Target, the bacterial ribonuclease VapC: MSEVVLDASALLAVFNGEPGSDRVIEALPEAVISAVNLAEVATKLQERGMPDDRIRANIEALELTVIPLEMGLAIDTGLLRAATRSAGLSLGDRACLALAGSLGATAVTTDRAWQDLDIGIAIELAR

Starting binder, a nanobody: DVQLVESGGGLVQPGGSLRLSCAASESTFSSGWMAWYRQGPGEQRELVAVILSGGFTFYADSVKGRFTISRDNAKNMVYLLMSNLRPEDTAVYYCNRRNRPPWGQGTQVTVSS

Predicted complex (target, then binder):
């Protein structure tokens, strides 16, 4: 299967049992995530009451390929602001997109705002 | 080391139940996650359920509320309890770690009246 890059919303859909979780679960064996998005996931799980040790254990059990935000990706993340401004994407959203672009991979999200982007990066809406 | 060995399949009427079992080697059963997959006639293999070593479970939408995945760490066993079976559940069922070799022979589930 082709590599996919998950944004935070996609991975959170799995933990929350939200629509689109099936698609994301199916992709998990091949999935890549930015360390920035993983930090967002951990934050959201804590905000919803999951104990810190459980958050760590559950994330580690997924055995995701986690990519640090090195200088090239960090610059690319910042430079995506202009093309994504109208969609209101966060820094984390842009980190996901920058990673997907660098790998030639599809970014998977539950956020409908990404559908209208024309930025040369493949985007899939997990339903 | 020991391969994946699925069992418990069979012929069952719609609405029926079956419990599938998977015996895994200790190395395959390891700390990450275990999953059940299925492949229907002429279809690609699809994910059915996942269980993490910590007990958290995920299910495909098509089986939510009807199937239950569980694990017995002491026996290196994974189970899939299937209830309210439908004809579309007909498939060969496989257990696997991350949709990667090695694959077992699978166990056939046929739901037909």

The site is mostly helical. The target's Phe15, Ile25, Leu28 and Leu62 offer a hydrophobic surface, accompanied by polar Asn58 and acidic Asp22, Glu30 and Glu63. Numbering is sequential along each chain, not by an antibody scheme. All structures and effects on binding here are computed predictions, not measurements. Each trial mutates the reference, the best design so far.

## Trial 1

Q: In CDR2, Leu52 rests against target Asn58, Ala61 and Leu62, while Ser53 grazes Ala61. What happens with phenylalanine in place of Leu52 and aspartate in place of Ser53?

A: The pair scores far below the reference and has no reliable pose. Extra bulk or the new charge could be responsible.

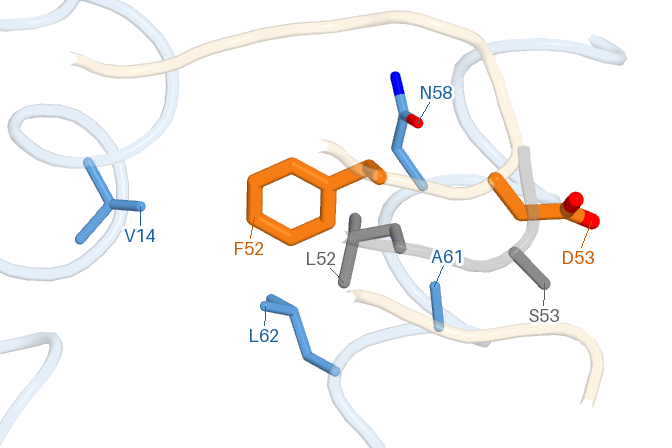
Phe52 and Asp53 with target Asn58, Ala61 and Leu62, showing old side chains gray, new ones orange and target residues blue. Only one of the repeated predictions is pictured each time, with dashes for its possible hydrogen bonds; the text counts only contacts that most of the models share.

## Trial 2

Q: Binder Gly54, in CDR2, just reaches target Arg54. How does tryptophan in place of Gly54 fare?

A: It scores far below the reference, and its placement is uncertain. The loop may need glycine's small size or backbone freedom.

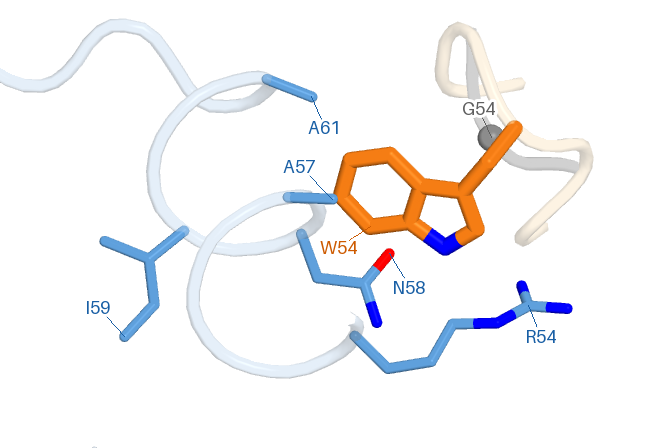
Tryptophan in place of Gly54, overlaid on the earlier pose, with target Arg54 and Asn58.

## Trial 3

Q: Binder Phe58, also in CDR2, lies against target Ile25. What about lysine in place of Phe58?

A: This scores far below the reference, without a dependable pose. A flexible, charged chain probably covers isoleucine less well than a ring does.

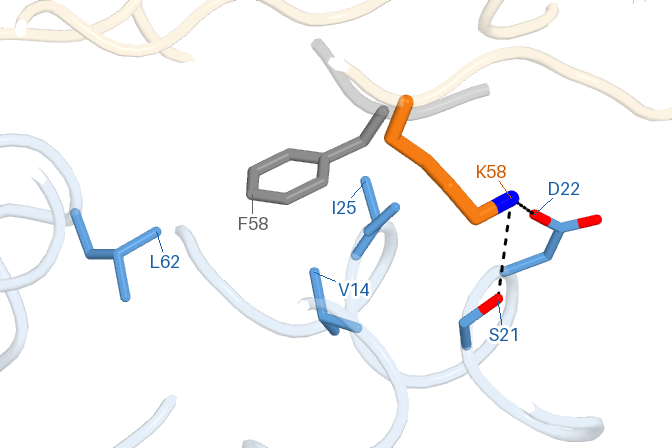
Lysine in place of Phe58, with target Asp22 and Ile25.

## Trial 4

Q: CDR1's Thr28 has no stable target contact. CDR3's Arg98 hydrogen-bonds to the backbone of target Leu28 and Leu62, leans on Pro29 and forms a salt bridge with Glu63. What comes of serine in place of Thr28 and lysine in place of Arg98?

A: The variant scores about level with the reference and is not kept. Ser28 stays unengaged and Lys98 only brushes target Pro29, but binder Gly32 gains a backbone hydrogen bond to target Glu63, perhaps compensating.

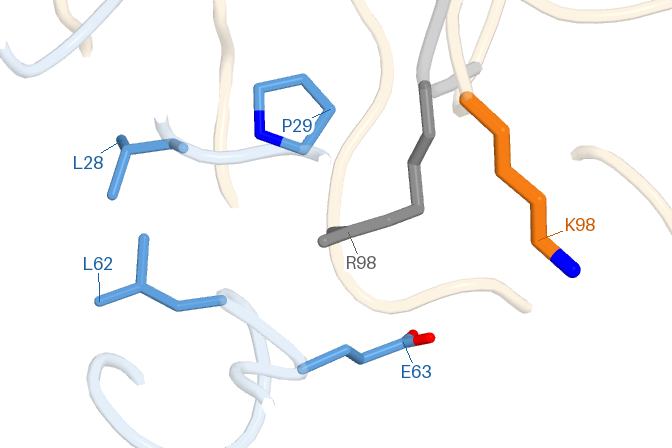
Lysine in place of Arg98, with target Pro29 and Glu63.

## Trial 5

Q: Given those same hydrogen bonds and salt bridge, what does methionine in place of Arg98 do?

A: It scores below the reference and cannot be placed with confidence. Methionine is long but uncharged, and presumably cannot replace arginine's polar interactions.

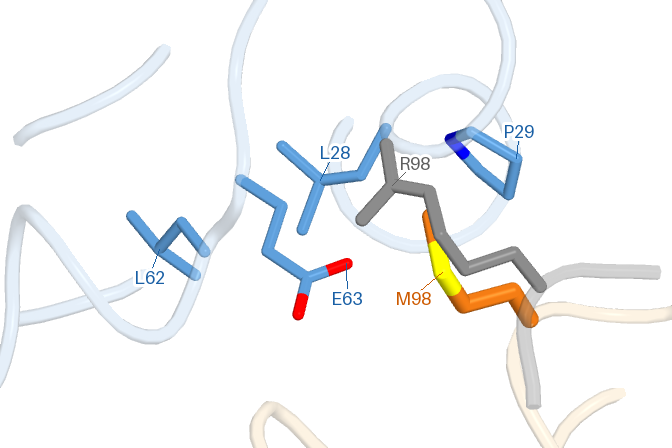
Methionine in place of Arg98, with target Leu28, Leu62 and Glu63.

## Trial 6

Q: Binder Ser53 skims target Ala61, and binder Phe58 covers target Ile25. What follows from tyrosine in place of each?

A: The design scores below the reference, its pose unresolved. Bulk at 53 or a hydroxyl near hydrophobic surface at 58 might be the cost.

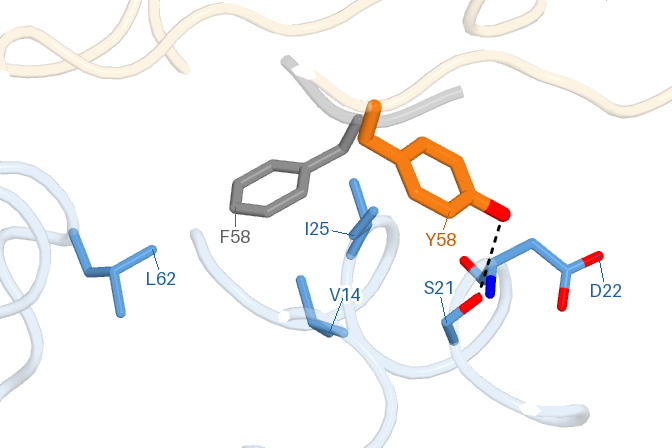
Tyrosine in place of Phe58, with target Ser21, Asp22 and Ile25.

## Trial 7

Q: Binder Phe58 still meets target Ile25, and binder Arg98 meets target Leu28, Pro29, Leu62 and Glu63. How about tryptophan in place of Phe58 and lysine in place of Arg98?

A: This scores above the reference, and both mutations carry forward. Trp58 spans target Ser21, Asp22 and Ile25 and hydrogen-bonds to Ser21. Lys98 keeps the contacts with target Pro29, the Leu62 backbone and Glu63, while binder Trp33 and Val50 gain packing against target Ile25. The larger ring, with its hydrogen-bond donor, plausibly helps, though neither mutation is tested alone.

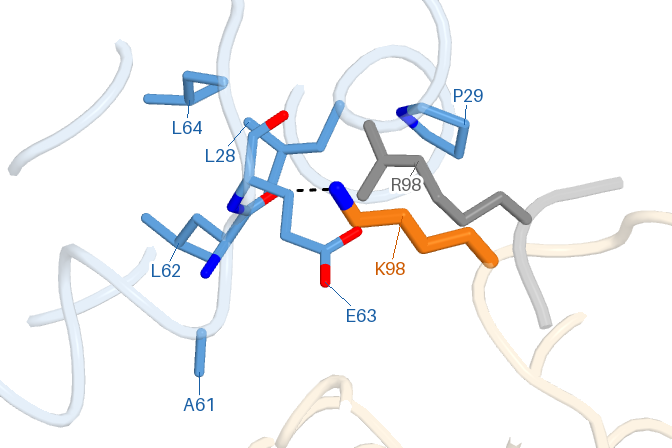
Lysine in place of Arg98, with target Pro29, Leu62 and Glu63.

## Trial 8

Q: Binder Gly54 now makes a backbone hydrogen bond to target Asn58, and binder Trp58 covers target Ser21, Asp22 and Ile25. What results from tyrosine in place of Gly54 and arginine in place of Trp58?

A: Together they score far below the reference, with no trustworthy pose. Either may be responsible, since both bulk at 54 and positive charge at 58 fare poorly in earlier trials.

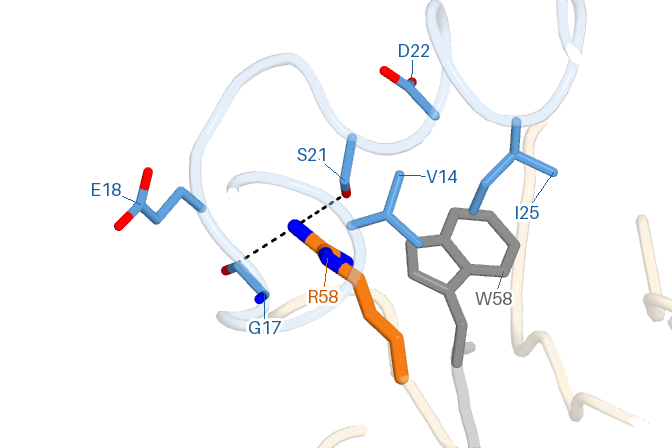
Arginine in place of Trp58, with target Ser21, Asp22 and Ile25.

## Trial 9

Q: CDR1's Trp33 sits against target Ile25, Leu28 and Leu62. Where does methionine in place of Trp33 land?

A: It scores above the reference and is kept. Met33 retains only the packing with target Leu28, so the contacts do not explain the gain. A slimmer, flexible hydrophobic chain may fit more easily.

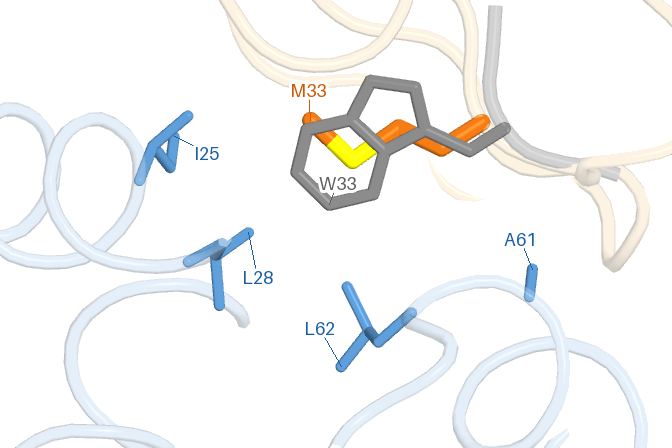
Methionine in place of Trp33, with target Ile25, Leu28 and Leu62.

## Trial 10

Q: CDR1's Ser31 grazes target Ala61 and Glu63, while binder Lys98 meets target Pro29 and bonds to the Leu62 backbone. What about threonine in place of Ser31 and aspartate in place of Lys98?

A: The result scores below the reference. Thr31 has no lasting contact, and Asp98 keeps target Pro29 but loses the hydrogen bond. Repulsion from target Glu63 may contribute.

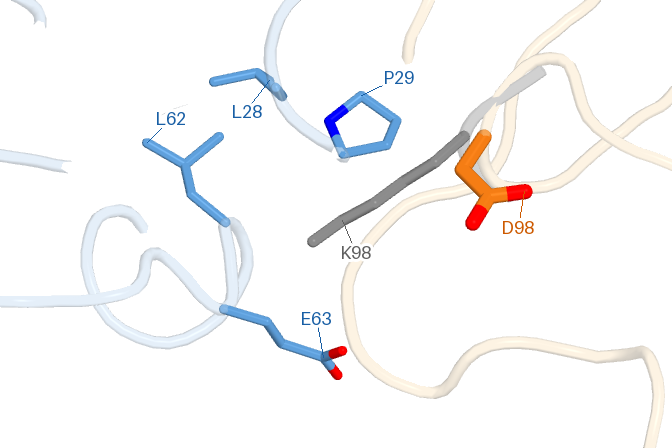
Aspartate in place of Lys98, with target Pro29, Leu62 and Glu63.

## Trial 11

Q: Binder Gly32 lightly touches target Ala61, and binder Met33 rests on target Leu28. How do proline in place of Gly32 and serine in place of Met33 fare?

A: They score far below the reference, leaving the pose in doubt. Proline may distort CDR1, or serine may give up needed hydrophobic contact.

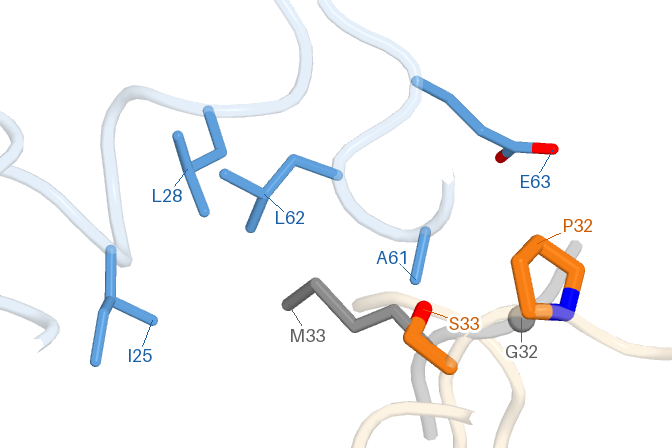
The mutations to Pro32 and Ser33, with target Leu28 and Ala61.

## Trial 12

Q: In CDR3, Arg97 forms a salt bridge with target Glu63, while Asn99 has no consistent target partner. What happens with asparagine in place of Arg97 and glycine in place of Asn99?

A: The variant scores above the reference and replaces it. Neither new residue holds a target contact, and binder Lys98 lets go of target Pro29 and Leu62. However, binder Arg100 gains a hydrogen bond to the backbone of target Glu26, suggesting that the loop settles differently.

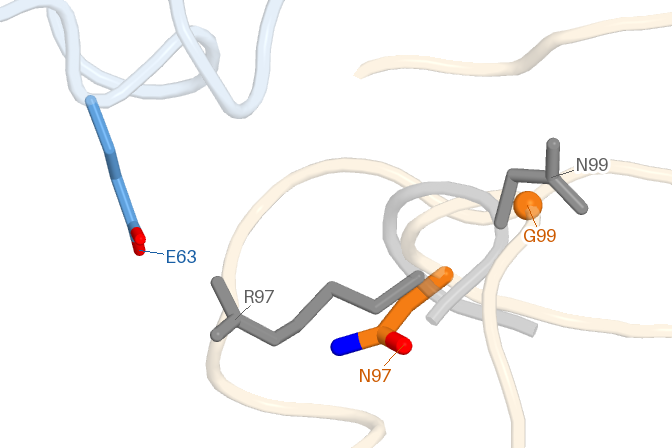
The mutations to Asn97 and Gly99, with target Glu63.

## Trial 13

Q: CDR1's Ser30 brushes target Glu63, and binder Asn97 is unengaged. What comes of lysine in place of Ser30 and arginine in place of Asn97?

A: This scores roughly even with the reference, which stays. Lys30 finds no steady partner, Arg97 regains its salt bridge to target Glu63, and binder Lys98 returns to target Pro29 and Leu62. These contacts appear optional here.

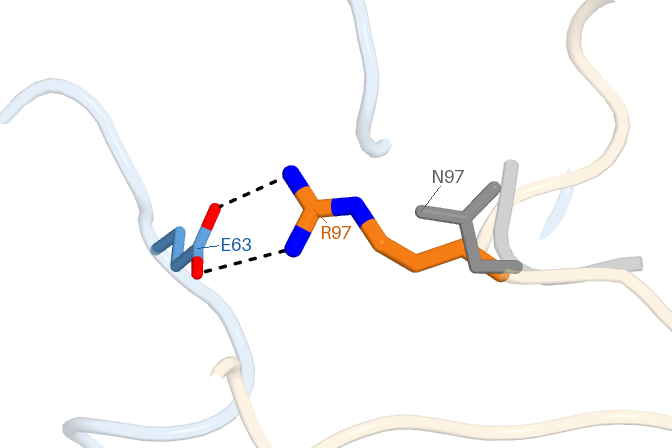
Arginine in place of Asn97, with target Glu63.

## Trial 14

Q: Binder Ser31 skims target Glu63, and binder Leu52 nestles among target Phe15, Asn58, Ala61 and Leu62. What about arginine in place of Ser31 and phenylalanine in place of Leu52?

A: The pair scores far below the reference, with no reliable placement. Both variants containing Phe52 fall sharply, suggesting crowding, although neither isolates it.

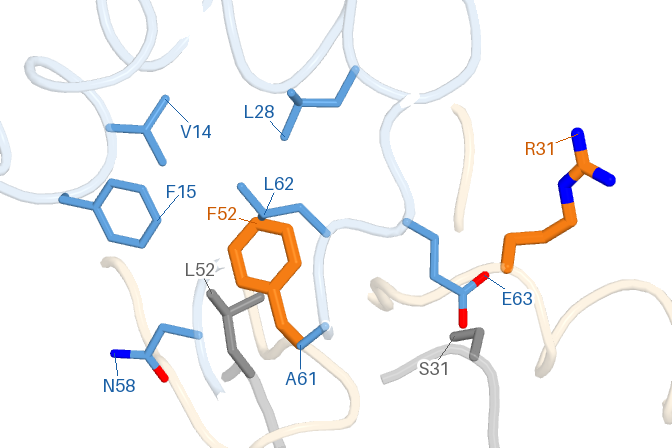
The mutations to Arg31 and Phe52, with target Phe15, Leu62 and Glu63.

## Trial 15

Q: Binder Gly32 only just reaches target Ala61 and Glu63. What does asparagine in place of Gly32 do?

A: It scores below the reference. Asn32 packs against both and hydrogen-bonds to Glu63, but binder Leu52 loses target Phe15, and binder Arg100 loses its salt bridge to target Glu30. The local gain seems to cost more elsewhere.

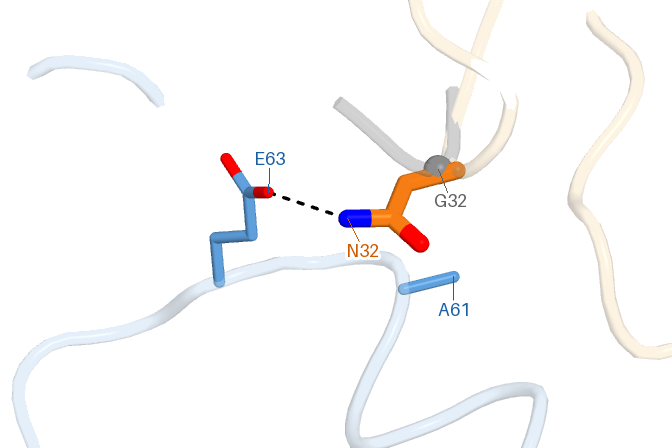
Asparagine in place of Gly32, with target Ala61 and Glu63.

## Trial 16

Q: Binder Ser31 makes glancing contact with target Glu63. How does valine in place of Ser31 fare?

A: It scores about level with the reference and is not kept. Val31 merely grazes target Ala61, so this position is probably peripheral.

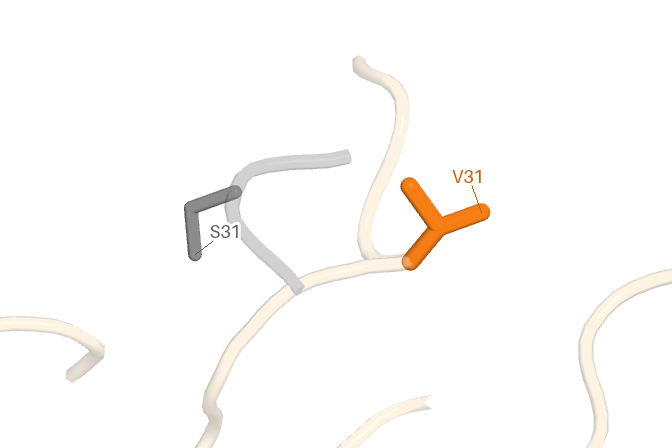
Valine in place of Ser31, with the old binder overlaid on the new pose.

## What VapC wants

The best design comes from trial 12. It carries Met33, Trp58, Asn97, Lys98 and Gly99, scores far above the start and has a confidently predicted interface.

Final binder: DVQLVESGGGLVQPGGSLRLSCAASESTFSSGMMAWYRQGPGEQRELVAVILSGGFTWYADSVKGRFTISRDNAKNMVYLLMSNLRPEDTAVYYCNNKGRPPWGQGTQVTVSS

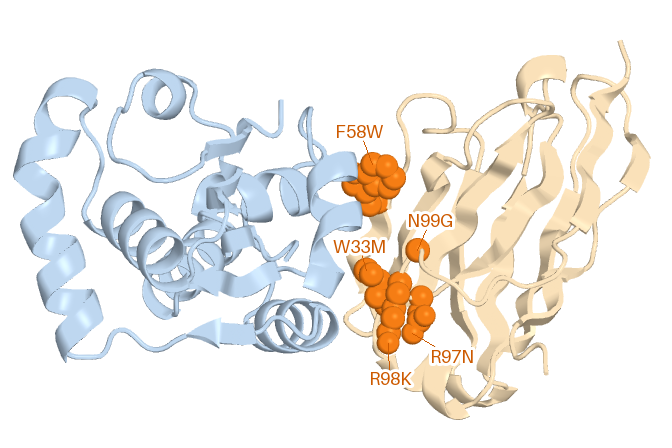
The final complex, with the target pale blue, the binder pale orange and side chains that differ from the start as orange spheres.

The predictions favor hydrophobic coverage centered on CDR2. Binder position 58 suits a large aromatic, with tryptophan covering target Ile25 alongside binder Leu47 and Val50 and bonding to target Ser21. Leucine suits 52, against target Phe15 and Leu62, while binder Phe56 covers target Val14 and Phe15. At 33, methionine is favored over tryptophan against target Leu28.

Polar contacts complete the modelled interface. The backbones of binder Gly54, Gly55 and Phe56 bond to target Asn58, and binder Arg100 engages target Glu26, Pro29 and Glu30.

The predictions favor keeping glycine at binder positions 32 and 54 and a positive side chain at 98, and avoiding positive charge at 58. On the weaker evidence of paired mutations, they also disfavor phenylalanine at 52 and proline at 32 combined with serine at 33.